Side-chain swaps in an antibody against PilH

The target was PilH, a response regulator of twitching motility in Gammaproteobacteria. Its site was a largely helical surface where hydrophobic side chains lay among several arginines, and the binder was an antibody Fv.

Target sequence: MARILIVDDSPSQLMGIRRIVEKLGHQALTAEDGQAGVEAAKRELPDLILMDVVMPNLNGFQATRSITRDPATKHIPVVLVTTKDQDTDRVWGMRQGAKAYLTKPFSEVELSDTIVRTIGDQAPPAAE

Starting heavy and light chains: VH: QVQLQESGPGLVKPSETLSLTCTVSGFSINGGFLHWVRQAPGKGLEWLGVILGDGMKDYNTPFTSRLTISVDTSKNQFSLKLSSVTAADTAVYYCAREEEDLLEHWGQGTLVTVSS VL: EIVLTQSPDFQSVTPKEKVTITCRASQSVDDFLHWYQQKPDQSPKLLIKHTSTLASGIPSRFSGSGSGTDFTLTINSLEAEDAATYYCQQVNTVTLTFGQGTKLEIK

In silico complex, binder last:
């Protein structure tokens, strides 16, 4: 069971992704814009963030960079979930420090597989 | 240690294709941002393009019609092809690895001269 | 496209003097600006990362400052080995851009 933060400014998108996350047995946390997402990441310290890109004011690329460059949150994997599907967008997203880039529309299986791979890559540090 | 080494012909005729390979050791190219940068004699550094381990790539705008960057994960190599070369393409070509937006690891560079 | 303009293009300097090199960006790059040192016949070497953080093994006589569009590389008390060409580089766009370079020579 993991705590997964979903950041998306669309209520229908949030609900759809939340249902998949909860069906997989994880706790869903939500934020409705990029700034709220950054603040929730700091406050909640989730195990994974699913980050929409196209949002007003602070977009998902900017929010991801803020999270991955902050020592308090840089350990949290971010998966970008977005309609932007050009190679340039994907390279830019990965440069922000995202662990994966999932293009909308996606299937439940695609999201599930992405979550499993991304959380599974989070083995405890050897120096515990 | 991470090491990068450029290889390929040092002389290319005008209108032909310049072809270089970068061999990487000390890390798998599946996990890296891999760049080509060139430097004409007496000139500054010019970024050419980037490729990721899954083949995702982006090129500097002036080169989009002539440049191909590719990756061969089985050999831990990535390569550069620049078509229709002229004397203006004479330069030292570097490969480099980006880590956390920093070009920290560079090859030693290889001079390619475009001459008839 | 973000253009980086360095000043000066060339400077002849005396050891132990303070040297200042500037880099101006055509658009804000926040703090995503790096400095590289390149000695003759060598590959570029990372000098300063993210405006002001020294790269590993770089002497403390080097420092960087600035933000947004205006950045400065400073060498306090120049050493003879610091004769090189210096480049700023931005990473705030997918296309990486280098400044045109600043060549420092000893007297």
């Amino acid at each position: 069971m993991a705590r997964i933060l979903i950041v998306d400014d669309s209520p229908s998108q949030l609900m759809g992704i939340r249902r998949i996350v909860e069906k997989l047995g994880h706790q869903a946390l939500t934020a409705e814009d990029g700034q709220a997402g950054v603040e929730a990441a700091k406050r909640e310290l989730p195990d994974l963030i699913l980050m929409d890109v196209v949002m007003p004011n602070l977009n998902g690329f900017q929010a991801t960079r803020s999270i991955t460059r902050d020592p308090a949150t840089k350990h949290i994997p971010v998966v970008l979930v977005t309609t932007k599907d050009q190679d340039t967008d994907r390279v830019w997203g990965m440069r922000q420090g995202a662990k994966a880039y999932l293009t909308k529309p996606f299937s439940e299986v695609e999201l599930s597989d992405t979550i499993v791979r991304t959380i599974g890559d989070q083995a405890p540090p050897a120096a515990e | 240690q991470v090491q990068l080494q450029e290889s390929g012909p040092g002389l290319v005729k005008p209108s032909e294709t310049l072809s270089l390979t970068c061999t990487v050791s000390g890390f798998s190219i599946n996990g890296g941002f891999l760049h080509w940068v060139r430097q004409a004699p007496g000139k500054g550094l010019e970024w050419l393009g980037v490729i990721l381990g899954d083949g995702m790539k982006d090129y500097n705008t002036p080169f989009t019609s002539r440049l191909t960057i590719s990756v061969d994960t089985s050999k831990n190599q990535f390569s550069l092809k620049l078509s229709s070369v002229t004397a203006a393409d004479t330069a030292v070509y570097y490969c480099a690895r980006e880590e956390e937006d920093l070009l920290e690891h560079w090859g030693q560079g290889t001079l390619v001269t475009v001459s008839s | 496209e973000i253009v980086l303009t360095q000043s000066p293009d060339f400077q002849s300097v005396t050891p132990k003097e303070k040297v200042t090199i500037t880099c101006r960006a055509s658009q804000s790059v926040d703090d995503f600006l790096h400095w590289y040192q390149q000695k003759p016949d060598q590959s570029p070497k990372l000098l300063i990362k993210h405006t002001s953080t020294l790269a590993s093994g770089i002497p403390s006589r080097f420092s960087g400052s600035g933000s947004g569009t205006d950045f400065t590389l400073t060498i306090n008390s120049l050493e003879a080995e610091d004769a090189a060409t210096y480049y700023c580089q931005q990473v705030n766009t997918v296309t990486l851009t280098f400044g045109q370079g600043t060549k420092l020579e000893i007297k």

All structures and outcomes described here were computed, and none was measured in an experiment. Residues are numbered sequentially along each chain, not by an antibody convention.

At the start, heavy Phe33 lay against PilH Met94 and Arg95, heavy Leu52 against PilH Val91 and Met94, and heavy Met56 against PilH Asp87 and Arg90. The target's Arg95 formed a salt bridge with heavy Glu98 and hydrogen bonds with the backbone of light Thr93 and Val94. Light Phe32, Val91 and Asn92 gathered around the target's Arg65.

Mutant 1. Serine went in place of heavy Asp54 and leucine in place of heavy Met56, both in CDR-H2, and the modelled interaction got much stronger. Position 54 had no steady target contact before or after. Leucine kept methionine's contacts with PilH Asp87 and Arg90 and added PilH Val91, which heavy Asp58 now also met. Light Phe32 lost its contact with PilH Arg69, and light Thr93 its hydrogen bond to PilH Arg95. A branched hydrocarbon may have suited the target's valine, but neither swap was tested alone. Both were carried forward as the running best.

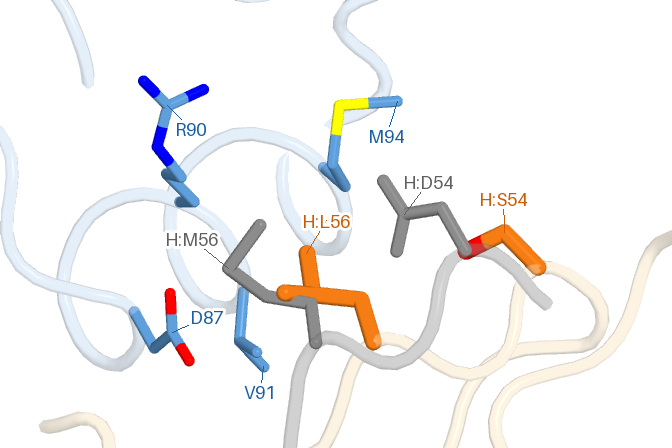
Leucine in place of heavy Met56 and serine in place of heavy Asp54, with old side chains gray, new ones orange, and PilH Asp87, Arg90, Val91 and Met94 blue. These views use one predicted model apiece and draw its polar contacts as dashes; the text follows the consensus of the predictions, so the two can differ.

Mutant 2. With lysine in place of heavy Glu98 in CDR-H3, computed binding went down sharply. The glutamate had paired with PilH Arg95, whereas the mutant could not be placed reliably on the target. Reversing the charge probably turned an attraction into a repulsion, and glutamate stayed.

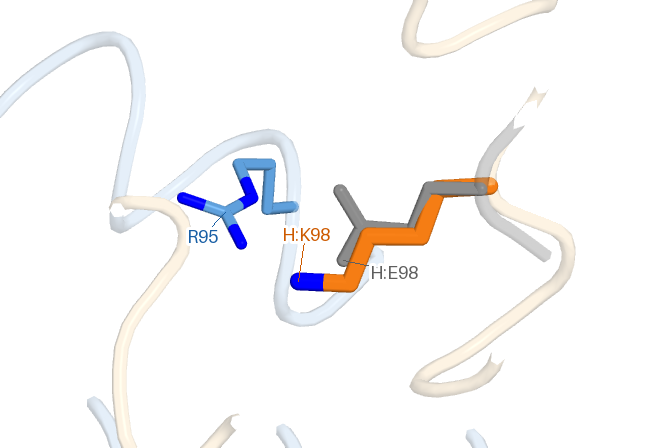
Lysine in place of heavy Glu98, overlaid on the earlier pose beside PilH Arg95.

Mutant 3. Glutamate in place of heavy Leu56, together with isoleucine in place of light Thr93 in CDR-L3, was predicted to weaken binding greatly. The leucine had rested on PilH Asp87, Arg90 and Val91, while the threonine had only grazed PilH Trp92. No dependable bound arrangement emerged. A carboxylate near the target's Asp87 was a plausible liability, although the light-chain swap could have contributed. Neither was kept.

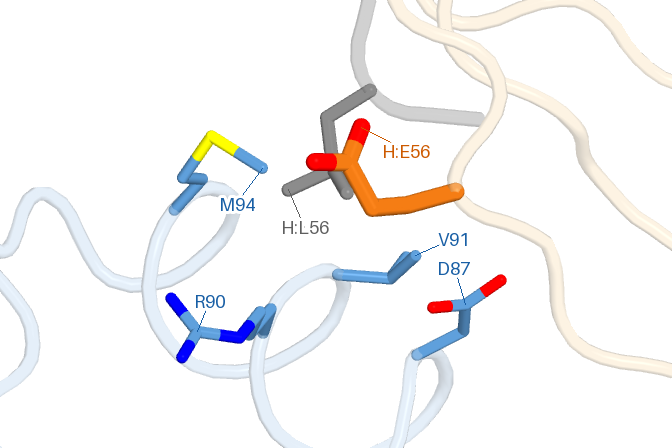
Glutamate in place of heavy Leu56, with PilH Asp87, Arg90, Val91 and Met94.

Mutant 4. Phenylalanine went in place of heavy Leu103 in CDR-H3, and the modelled interface improved. Neither residue touched PilH consistently, so the contacts did not explain the gain. The larger ring may have supported the loop from within the antibody. This mutant became the running best.

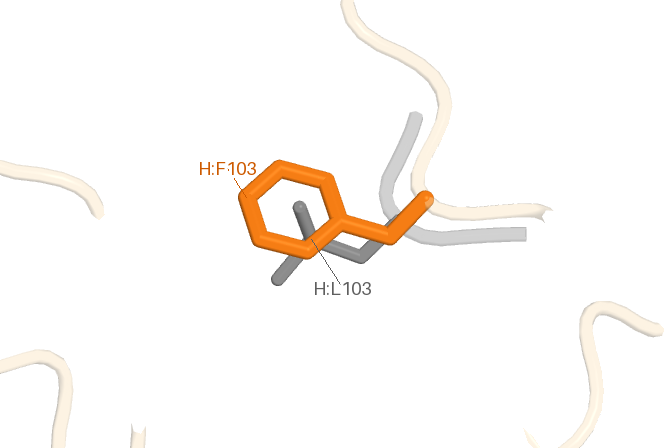
Phenylalanine in place of heavy Leu103, with no PilH residue near enough to be drawn.

Mutant 5. With lysine in place of heavy His35 in CDR-H1 and isoleucine in place of heavy Leu56, the design ranked far lower. The histidine had brushed PilH Arg95 and the leucine had covered PilH Asp87, Arg90 and Val91, but the mutant's position on the target was uncertain. Lysine may have brought positive charge too near the arginine, or isoleucine, which branches closer to the backbone, may have fitted poorly. Both swaps were dropped.

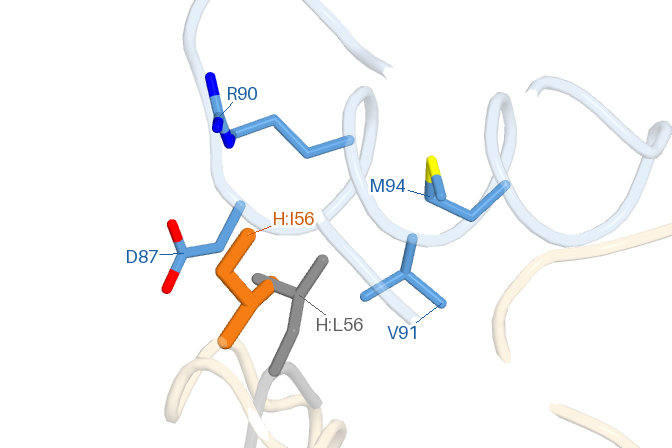
Isoleucine in place of heavy Leu56, with PilH Asp87, Arg90, Val91 and Met94.

Mutant 6. Prolines went in place of heavy Asp58 in CDR-H2 and light Thr93, and the modelled interface deteriorated severely. In the running best, the aspartate hydrogen-bonded to PilH Thr88 and lay against both that residue and Val91, while the threonine skimmed PilH Trp92. The mutant gave no trustworthy complex. Proline has no polar side chain and restricts the backbone, so either loop could have suffered. The running best stood.

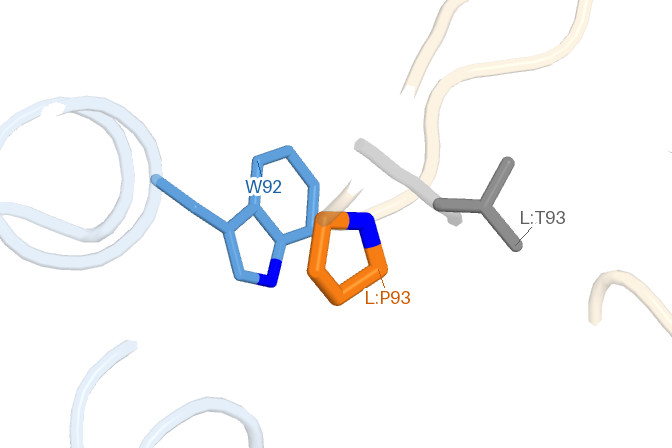
Proline in place of light Thr93, overlaid on the earlier pose beside PilH Trp92.

Mutant 7. Tryptophan in place of light Val94 in CDR-L3 left computed binding about level. Like valine, it sat against PilH Thr88 and Trp92 and made a backbone hydrogen bond to PilH Arg95. There was apparently room for a large ring, but it found no new partner, and valine was retained.

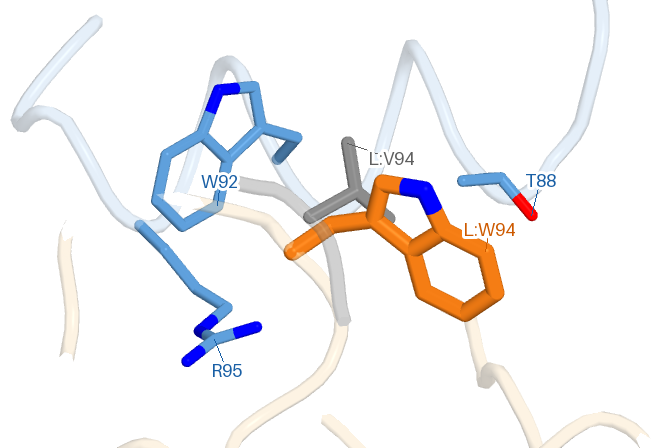
Tryptophan in place of light Val94, with PilH Thr88, Trp92 and Arg95.

Mutant 8. With valines in place of heavy Phe33 in CDR-H1 and light Leu96 in CDR-L3, the design ranked about the same. Heavy Val33 still met PilH Arg95 but no longer reached Met94, and light position 96 remained at the fringe of that arginine. Heavy Leu56 also lost contact with PilH Asp87 and Val91. These contacts seemed dispensable in this combination, but the swaps were not carried forward.

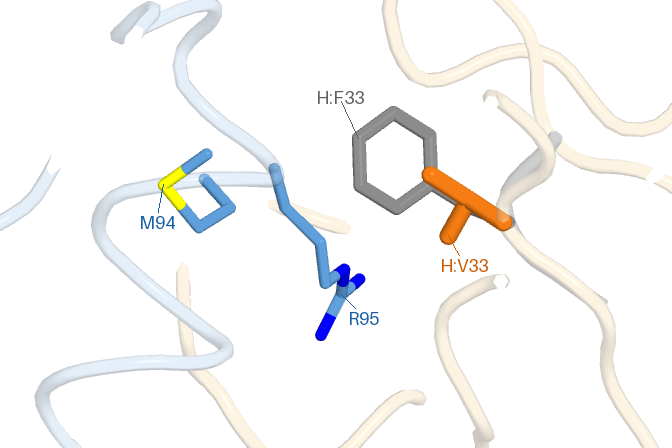
Valine in place of heavy Phe33, with PilH Met94 and Arg95.

Mutant 9. Proline in place of heavy Phe33 made the modelled interaction much weaker. The ring had lain across PilH Met94 and Arg95, and the mutant had no reliable bound position. Since valine had been tolerated here, a disturbed CDR-H1 backbone was a likelier cause than the missing ring. Phenylalanine stayed.

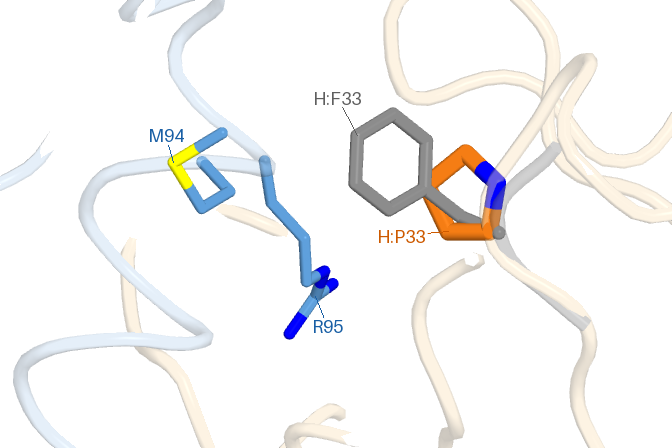
Proline in place of heavy Phe33, overlaid on the earlier pose with PilH Met94 and Arg95.

Mutant 10. Tyrosine in place of heavy Asp58 was predicted to weaken binding. It remained against PilH Thr88 and Val91 but lacked aspartate's hydrogen bond to the threonine. The target's Val91 lost heavy Leu52 as a partner and gained light Val94, whose backbone bond to PilH Arg95 disappeared. The bulky ring may have shifted its neighbours at the expense of polar contacts, and it was not kept.

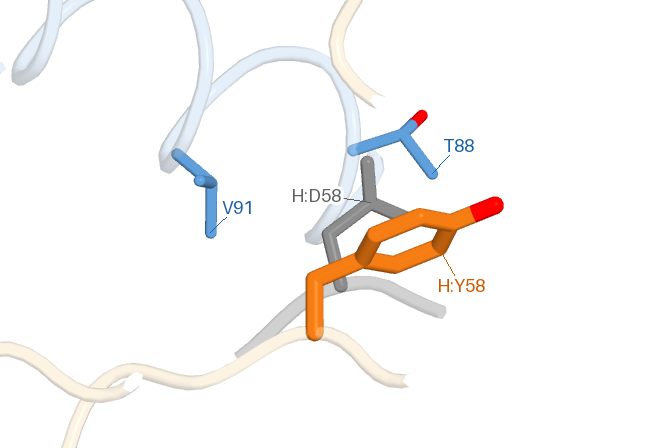
Tyrosine in place of heavy Asp58, with PilH Thr88 and Val91.

Mutant 11. With proline in place of light Val94, computed binding went up. The contacts with PilH Thr88 and Trp92 and the backbone hydrogen bond to PilH Arg95 all persisted, leaving the gain unexplained. Proline can still accept a hydrogen bond through its carbonyl, and its ring may have held CDR-L3 in a suitable shape more firmly than valine or tryptophan did. The swap joined the running best.

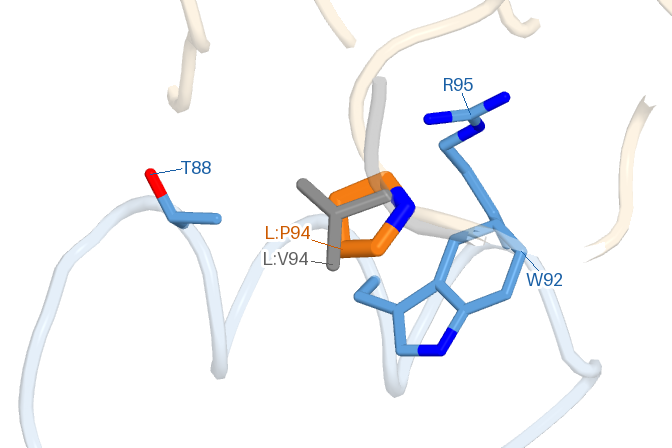
Proline in place of light Val94, with PilH Thr88, Trp92 and Arg95.

Mutant 12. Lysine in place of heavy Phe33 and tyrosine in place of light Phe32 in CDR-L1 made little difference to predicted binding. The lysine kept contact with PilH Arg95 but not Met94, while the tyrosine stayed against PilH Arg65 and added a hydrogen bond to it. Heavy Asp101 gained contact with PilH Arg69, and heavy Leu56 parted from PilH Arg90 and Val91. Gains and losses may have cancelled, and the running best was unchanged.

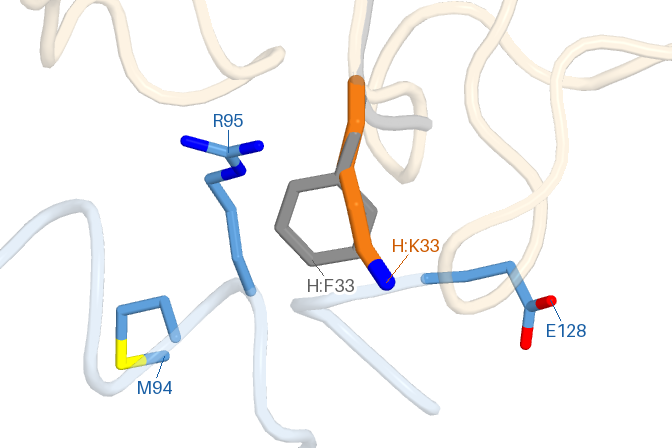
Lysine in place of heavy Phe33, with PilH Met94, Arg95 and Glu128.

Mutant 13. Tryptophan went in place of heavy Val50 in CDR-H2, and the mutant ranked far lower. The valine had made only glancing contact with PilH Val91 and Arg95, and with tryptophan the complex could not be modelled with confidence. The large indole probably crowded a confined space, and valine stayed.

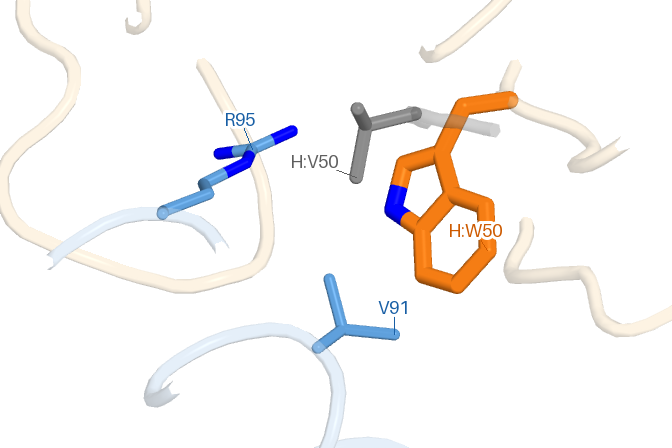
Tryptophan in place of heavy Val50, overlaid on the earlier pose with PilH Val91 and Arg95.

Mutant 14. With serine in place of heavy Asn30 and alanine in place of heavy Phe33, both in CDR-H1, the modelled interaction was about as strong as before. Position 30 had no lasting target contact in either form, and alanine gave up the ring's contacts with PilH Met94 and Arg95. This again suggested that the ring contributed little, although alanine was not tested alone. Neither swap was adopted.

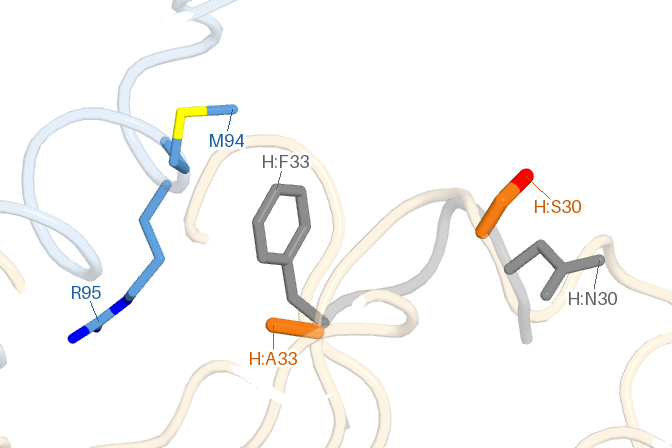
Alanine in place of heavy Phe33 and serine in place of heavy Asn30, with PilH Met94 and Arg95.

The best design overall was mutant 11, which carried heavy Ser54, Leu56 and Phe103 and light Pro94. It ranked far higher than the start, and its interface was predicted with confidence.

Final heavy and light chains: VH: QVQLQESGPGLVKPSETLSLTCTVSGFSINGGFLHWVRQAPGKGLEWLGVILGSGLKDYNTPFTSRLTISVDTSKNQFSLKLSSVTAADTAVYYCAREEEDLFEHWGQGTLVTVSS VL: EIVLTQSPDFQSVTPKEKVTITCRASQSVDDFLHWYQQKPDQSPKLLIKHTSTLASGIPSRFSGSGSGTDFTLTINSLEAEDAATYYCQQVNTPTLTFGQGTKLEIK

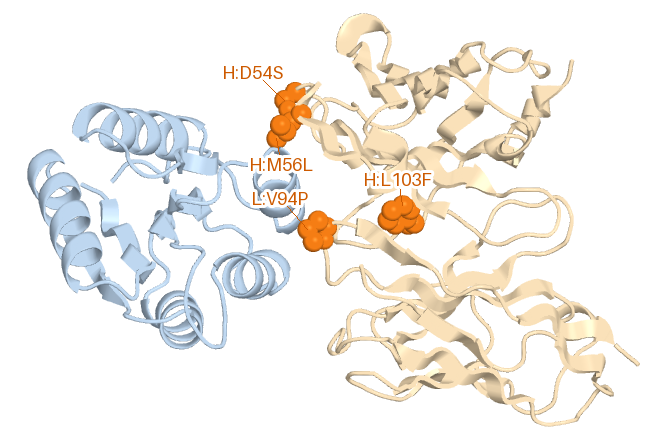
The whole final complex, with PilH pale blue, the antibody pale orange, and side chains that differ from the start as orange spheres.

Against this target, the predictions favored acidic side chains facing the basic residues, above all heavy Glu98 opposite PilH Arg95. The final model also held salt bridges from heavy Glu100 to PilH Lys74 and from heavy Asp101 to PilH Arg69, and a hydrogen bond from light Asn92 to PilH Arg65, although no swap tested these. An aromatic ring at light 32 lay against that last arginine. Leucines at heavy 52 and 56 covered the hydrophobic patch around PilH Val91, a small hydrogen-bonding residue at heavy 58 suited PilH Thr88, and proline was preferred at light 94, beside PilH Trp92. Phenylalanine at heavy 103 helped without any steady target contact, while heavy 33 appeared to accept varied side chains.

The predictions argued against positive charge at heavy 98, large rings at heavy 50 and 58, and proline at heavy 33. Lysine at heavy 35, glutamate or isoleucine at heavy 56, proline at heavy 58, and isoleucine or proline at light 93 were also suspect, but these were tested only in pairs.